A binder at this site on a bacterial OmpA-like domain has to satisfy two kinds of chemistry at once: a helix that mixes glutamines with hydrophobic side chains, and a neighbouring strand that offers backbone hydrogen bonds. The binder here was a nanobody. All structures and binding effects below came from computation, not experiment.

Target: MGVIRQISQVLQQESGMNLKIVGHTDADGSDENNLALSQKRAEAVKNALVSVYGIDANRLRAEGKGETEPVADNTTTDGKAQNRRVEFIKI

Starting nanobody: QVQLQESGGGLVQPGGSLRLSCAASGSFLFLNGMGWYRQAPGKQRELVAAIFSYGITLYADSVKGRFTISRDNAKNTVYLQMNSLKPEDTAVYYCTAMPLGGSDNYWGQGTQVTVSS

Computed backbone of the complex, before any changes:
Amino acid sequence: MGVIRQISQVLQQESGMNLKIVGHTDADGSDENNLALSQKRAEAVKNALVSVYGIDANRLRAEGKGETEPVADNTTTDGKAQNRRVEFIKI
Amino acid sequence: QVQLQESGGGLVQPGGSLRLSCAASGSFLFLNGMGWYRQAPGKQRELVAAIFSYGITLYADSVKGRFTISRDNAKNTVYLQMNSLKPEDTAVYYCTAMPLGGSDNYWGQGTQVTVSS
């Protein structure tokens, strides 16, 4: 069972909840490419919630932040892996 | 069945910190995620934070950056580190556990958090 299914269960239990899906990258590559990549990553998660689990698209926003919000050290392999992530925010 | 026991609530000044704990007992294998909701007087219960497989988290916008949810799988315990507390955070905080397959959540009894001068 994947995390997408777990998120869908919360959304189904909380019928009034709207969700922002935020994609992030590490610092490798250009700011412009990283913004686009992070946006595509967030949109893929939104599309799965809609197409596989039937969540109303109007409840979901997908947003890319590129490399601008790191949570770990971008100079290490482990840190970069941690920064390549998707976050979920109830709005 | 799963039973949830919260601890760590209390009275704290604005800007202060608290750490809530929620220990789960019973069948661990059927839980998809764990989380925290809160209910202030006169308001509906609202999701604060949840933690899922692989450390994936969900936060309410109002607490993002101030609160951190974490889990200790060996102890079947979820934690909520609450920093930079504001009077608006005053509520009863409930732990919840989410069973596999969409059954109703399990709920703790709640722990009071009061942020006041």

Numbering runs sequentially along each chain, without an antibody scheme. In the starting model, the nanobody's CDR2 lay across both helix and strand, while CDR1 and CDR3 touched the helix and framework residues added salt bridges. Each variant was compared with the baseline, the best design up to that point.

The first swap was Asn105Ser in CDR3, where the asparagine hydrogen-bonded to the target's Gln13. With it, binding was predicted to be comparable, and the baseline stayed. The shorter serine only grazed Gln13, suggesting that this hydrogen bond was worth little.

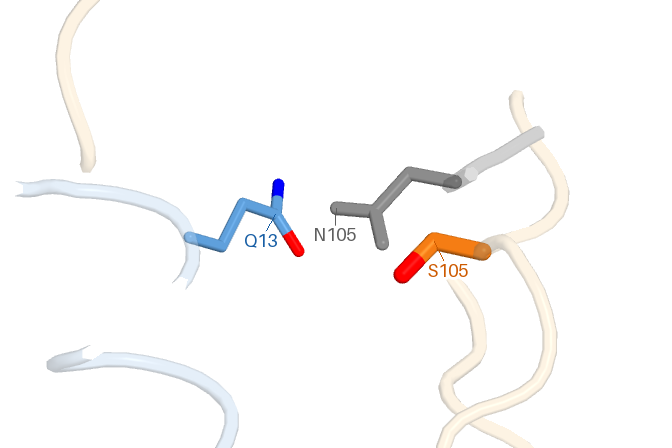
Asn105Ser beside the target's Gln13, with the old side chain gray, the new one orange and target residues blue. These views use one predicted model apiece and draw its polar contacts as dashes; a bond that most other predictions lack is treated as absent in the text.

Ile56Val/Thr57Phe changed CDR2, where the isoleucine rested against the target's Val3 and Phe88 and the threonine brushed Phe88. Against the baseline, modelled binding was weaker. Valine kept both partners, phenylalanine gained none, and the nanobody's Asn32 stopped packing against the target's Gln6. Trimming a hydrophobic side chain may have loosened the fit, though either swap could have been responsible.

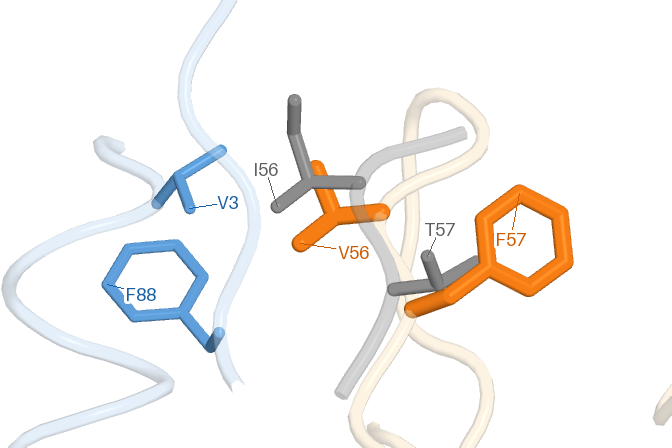
Ile56Val/Thr57Phe with the target's Val3 and Phe88.

Tyr59Glu/Asn105Arg replaced the Gln13 partner along with a CDR2 tyrosine whose backbone paired with the target's Phe88 and Lys90. As a result, predicted affinity fell sharply. The complex could not be modelled reliably, leaving it unclear whether either new charge was to blame.

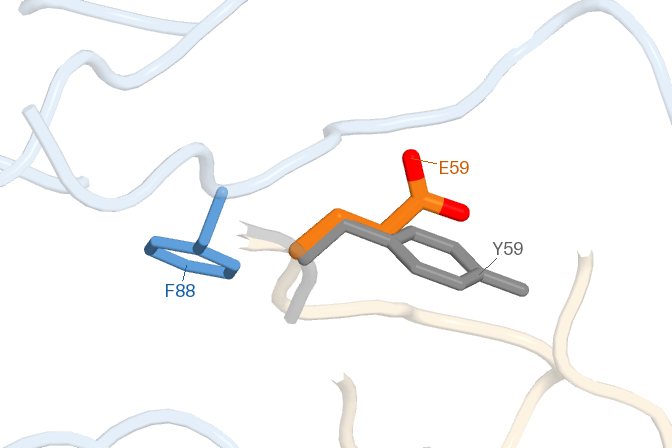
Tyr59Glu near the target's Phe88.

Ser53Lys/Pro99Ser/Asn105Tyr altered a CDR2 serine hydrogen-bonded to the target's Gln6, a CDR3 proline with no lasting contact, and again the Gln13 partner. In this binder, the trio reduced computed binding. No dependable arrangement emerged; extra bulk beside the helix or a floppier CDR3 might have contributed.

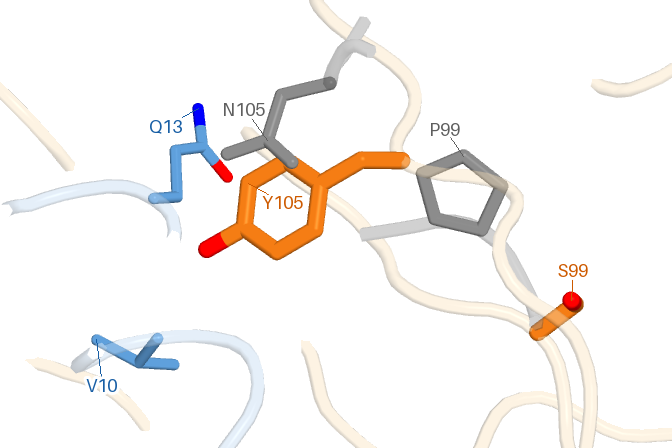
Asn105Tyr and Pro99Ser with the target's Val10 and Gln13.

Tyr54Phe removed a hydroxyl from a CDR2 residue that only skimmed the target's Val3. With this swap, binding was expected to be far poorer. The nanobody's placement became uncertain, a result that so faint a contact does not explain.

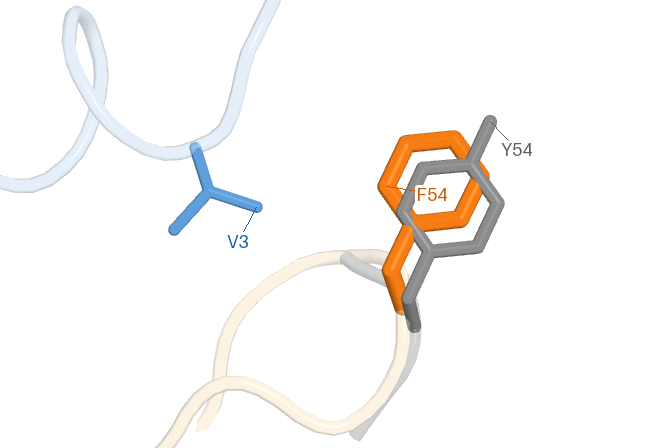
Tyr54Phe, laid onto the earlier design's pose, near the target's Val3.

Tyr59Phe/Asn105Leu revisited the strand-pairing tyrosine and the asparagine at the target's Gln13. Compared with the baseline, predicted binding was much weaker, and no trustworthy complex was obtained. Phenylalanine can make the same backbone bonds as tyrosine, which casts some suspicion on the leucine. Every larger residue at 105 had fared badly, although always alongside other swaps.

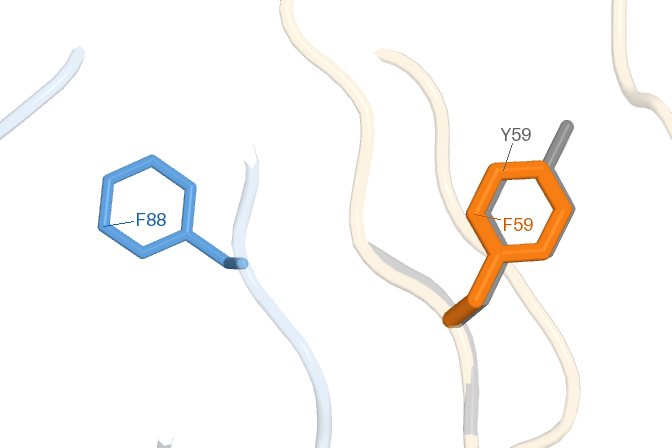
Tyr59Phe near the target's Phe88.

Leu29Ser/Asn32Asp lay in CDR1. The leucine had no stable partner, whereas the asparagine hydrogen-bonded to the target's Gln6 and Gln9. Following these swaps, modelled affinity dropped steeply, and the binding geometry was unresolved. A charge beside the glutamines may have been unwelcome, or the leucine may have supported the loop.

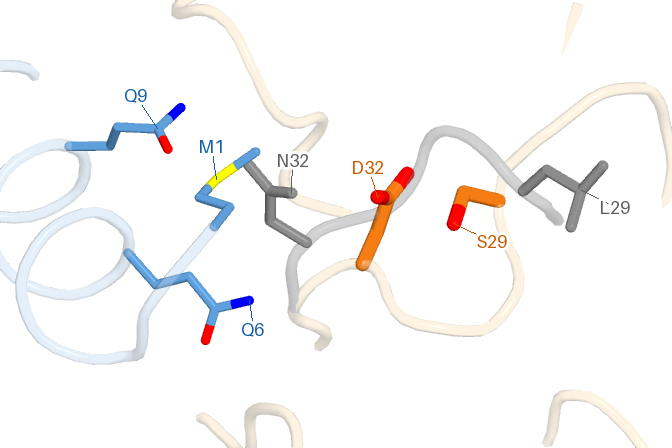
Asn32Asp and Leu29Ser, laid onto the earlier design's pose, with the target's Met1, Gln6 and Gln9.

In Leu100His/Gly102Arg, both in CDR3, the old leucine had no regular contact and the glycine just reached the target's Gln9. The pair boosted predicted binding and became the baseline. Histidine still had no consistent partner and arginine only brushed Gln9, so the contacts left the gain unexplained.

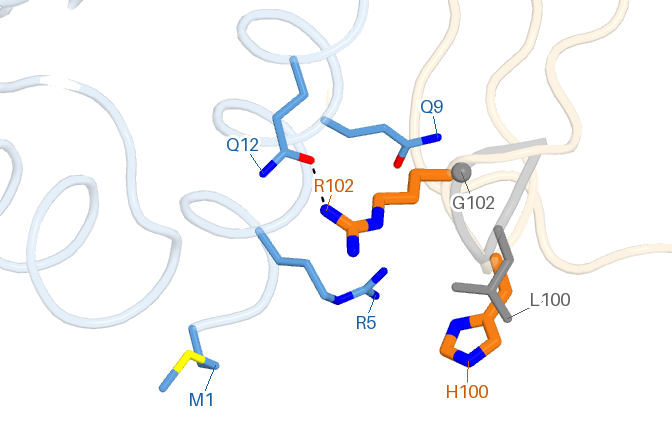
Leu100His/Gly102Arg with the target's Met1, Arg5, Gln9 and Gln12.

Phe52Met/Ile56Val/Tyr59His touched three CDR2 residues: the ring lying on the target's Gln6, Ile7 and Val10, the isoleucine against Val3 and Phe88, and the strand-pairing tyrosine. With all three swapped, binding was predicted to be far poorer. The model gave no clear placement. Plausibly a flexible methionine and a smaller valine covered the hydrophobic patch less well, though the histidine could also have mattered.

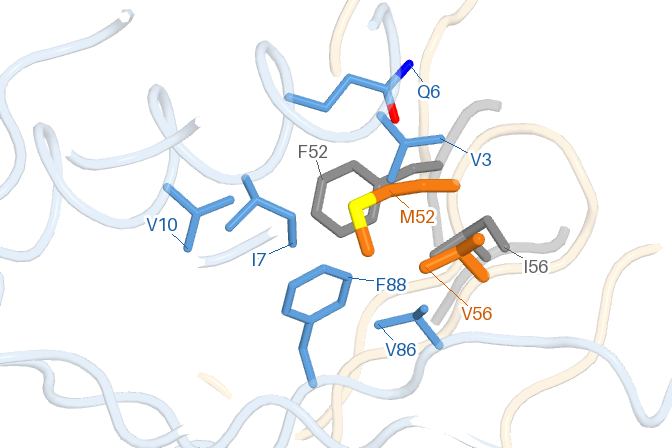
Phe52Met and Ile56Val with the target's Val3, Gln6, Ile7, Val10, Val86 and Phe88.

Phe52Ser/Ile56Val changed the same two residues over the target's helix and Phe88, leaving the tyrosine alone. Relative to the baseline, computed binding was much weaker, again without a reliable complex. Both swaps removed nonpolar surface, probably leaving the patch poorly covered.

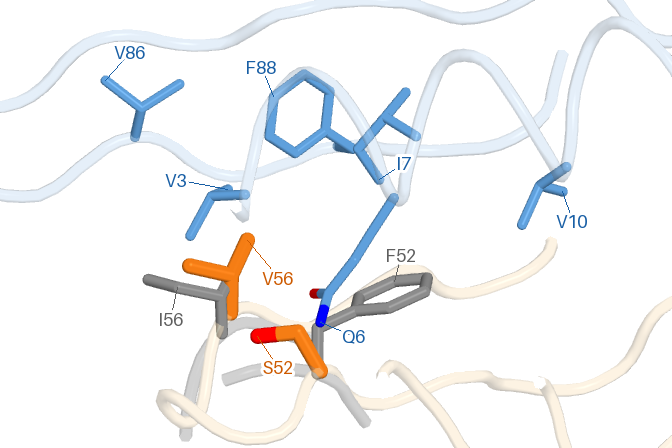
Phe52Ser/Ile56Val with the target's Val3, Gln6, Ile7, Val10, Val86 and Phe88.

Ser53His/Arg102Ile exchanged the serine bonded to the target's Gln6 and the arginine near Gln9. Predicted affinity decreased greatly as a result, and the docking was uncertain. Histidine, like lysine earlier, may have been too large at 53, but losing the arginine was an equally possible cause.

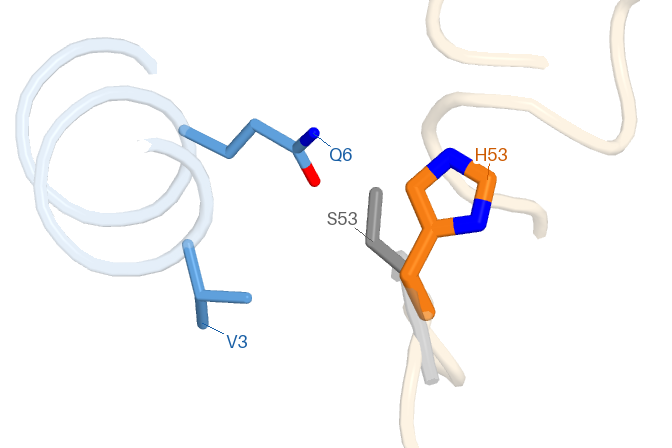
Ser53His near the target's Val3 and Gln6.

Leu58Arg/Ser103Arg replaced a CDR2 leucine nestled against the target's Met17, Leu19 and Phe88, and a CDR3 serine that grazed Gln9. In this binder, the pair severely reduced modelled binding. No credible structure resulted. Burying a charge among those three hydrophobic residues would be costly, making position 58 the likelier culprit.

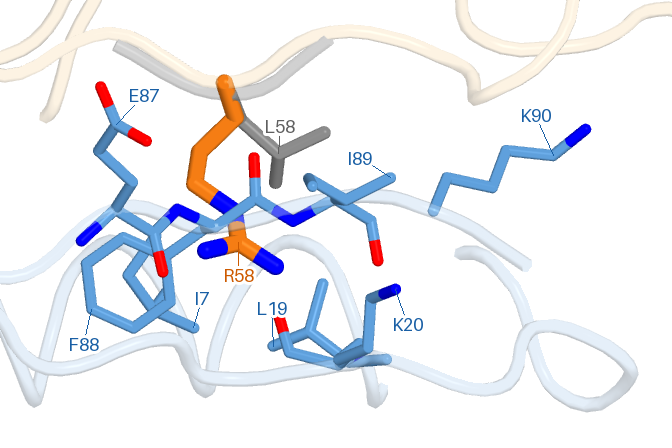
Leu58Arg, laid onto the earlier design's pose, with target residues including Ile7, Leu19 and Phe88.

Leu58Met/Ser103Gly changed the same pair, the leucine in the hydrophobic pocket and the serine near the target's Gln9. With these swaps, binding was expected to be better, and they were carried forward. Methionine kept the leucine's three partners and also reached the target's Ile7 and Val10, while the nanobody's Leu47 picked up the target's Lys90. Glycine made no lasting contact. The longer, flexible side chain probably filled the space between helix and sheet more fully, though it was not tested alone.

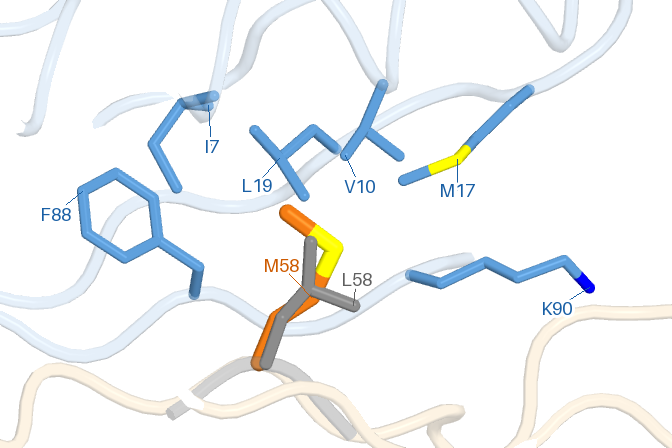
Leu58Met with the target's Ile7, Val10, Met17, Leu19, Phe88 and Lys90.

Next came Asn32Gln/Gly33Leu/Thr57Ile. In the baseline, the asparagine leaned on the target's Gln6, the glycine lay at the edge of it, and the threonine's backbone bonded to Phe88. Against that baseline, predicted binding was far weaker. The complex was ill-defined; two enlarged CDR1 residues may have crowded the helix.

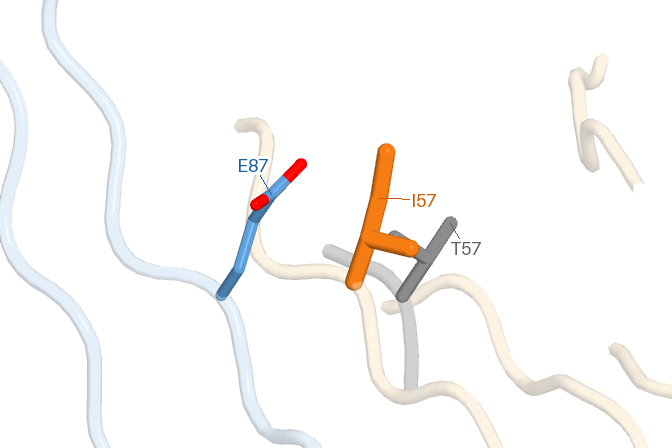
Thr57Ile near the target's Glu87.

Tyr59Met was a single swap at the residue whose backbone paired with the target's Phe88 and Lys90. It increased computed affinity and joined the baseline. Both backbone bonds survived, and the nanobody's Asp61 gained contact with the target's Ile91. The pairing evidently did not need tyrosine, and methionine may have let the chains settle closer.

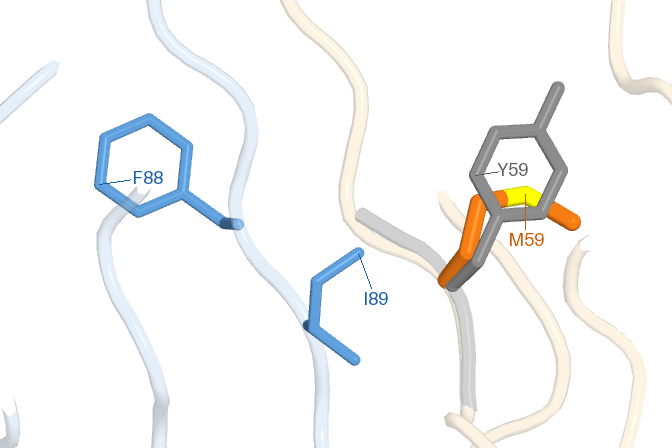
Tyr59Met with the target's Phe88 and Ile89.

Asn32Gly/Gly55Ser/Met59Phe changed the asparagine against the target's Gln6, a CDR2 glycine with no stable partner, and the strand-pairing methionine. Together they boosted predicted binding and were kept. Phenylalanine preserved the backbone bonds. Ser55 lay against the target's Arg85, and both it and the nanobody's Thr57 made backbone bonds to the target's Val86. Gly32 hardly reached the target's Gln6, but neighbouring Gly33 now bonded to that glutamine, and Phe52 reached the target's Val3. The nanobody lost Ser53's backbone bond to Gln6 and the salt bridges from its Arg45 and Glu46 to the target's Glu14 and Lys90. Longer strand pairing plausibly outweighed those losses, though no swap was isolated.

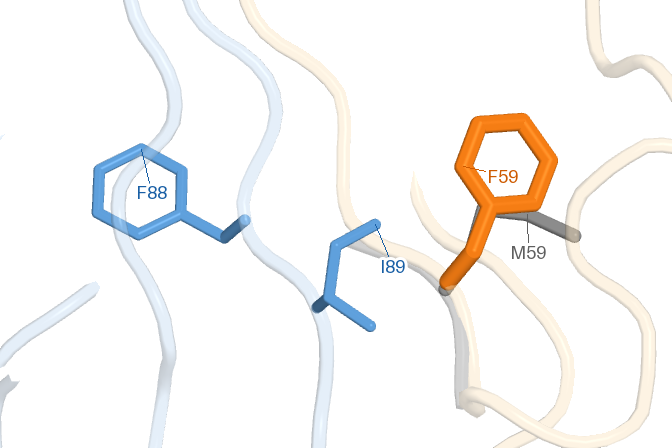
Met59Phe with the target's Phe88 and Ile89.

That variant was the best overall, with a confidently modelled interface and predicted binding far better than the start. It carried Asn32Gly, Gly55Ser, Leu58Met, Tyr59Phe, Leu100His, Gly102Arg and Ser103Gly.

Final nanobody: QVQLQESGGGLVQPGGSLRLSCAASGSFLFLGGMGWYRQAPGKQRELVAAIFSYSITMFADSVKGRFTISRDNAKNTVYLQMNSLKPEDTAVYYCTAMPHGRGDNYWGQGTQVTVSS

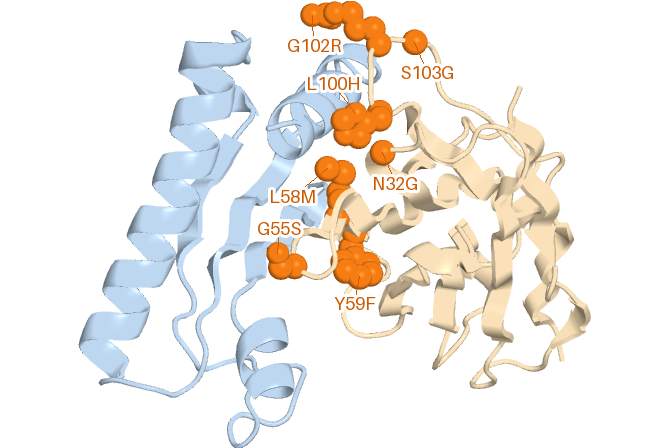
The final complex, with the target pale blue, the nanobody pale orange and side chains that differ from the start as orange spheres.

For this target, the predictions favor a nanobody whose backbone, at 55, 57, 59 and 61, pairs with the target's Val86, Phe88 and Lys90. Serine suited 55, and either methionine or phenylalanine suited 59. They also favor generous hydrophobic cover for the target's Val3, Ile7, Val10, Leu19 and Phe88, supplied by an aromatic ring at 52, isoleucine at 56 and methionine at 58. Small residues at 32 and 33 suited the approach to the target's Gln6. Around this core, the nanobody's Tyr37, Leu47, Lys64 and Met98 met the target's Glu14, Met17, Glu87 and Val10, respectively, and His100 made a backbone bond to the target's Arg5.

The predictions argue against removing the Tyr54 hydroxyl and, less firmly because those swaps came in combinations, against shrinking 52 or 56, placing a charge at 58, or adding bulk at 33, 53 or 105.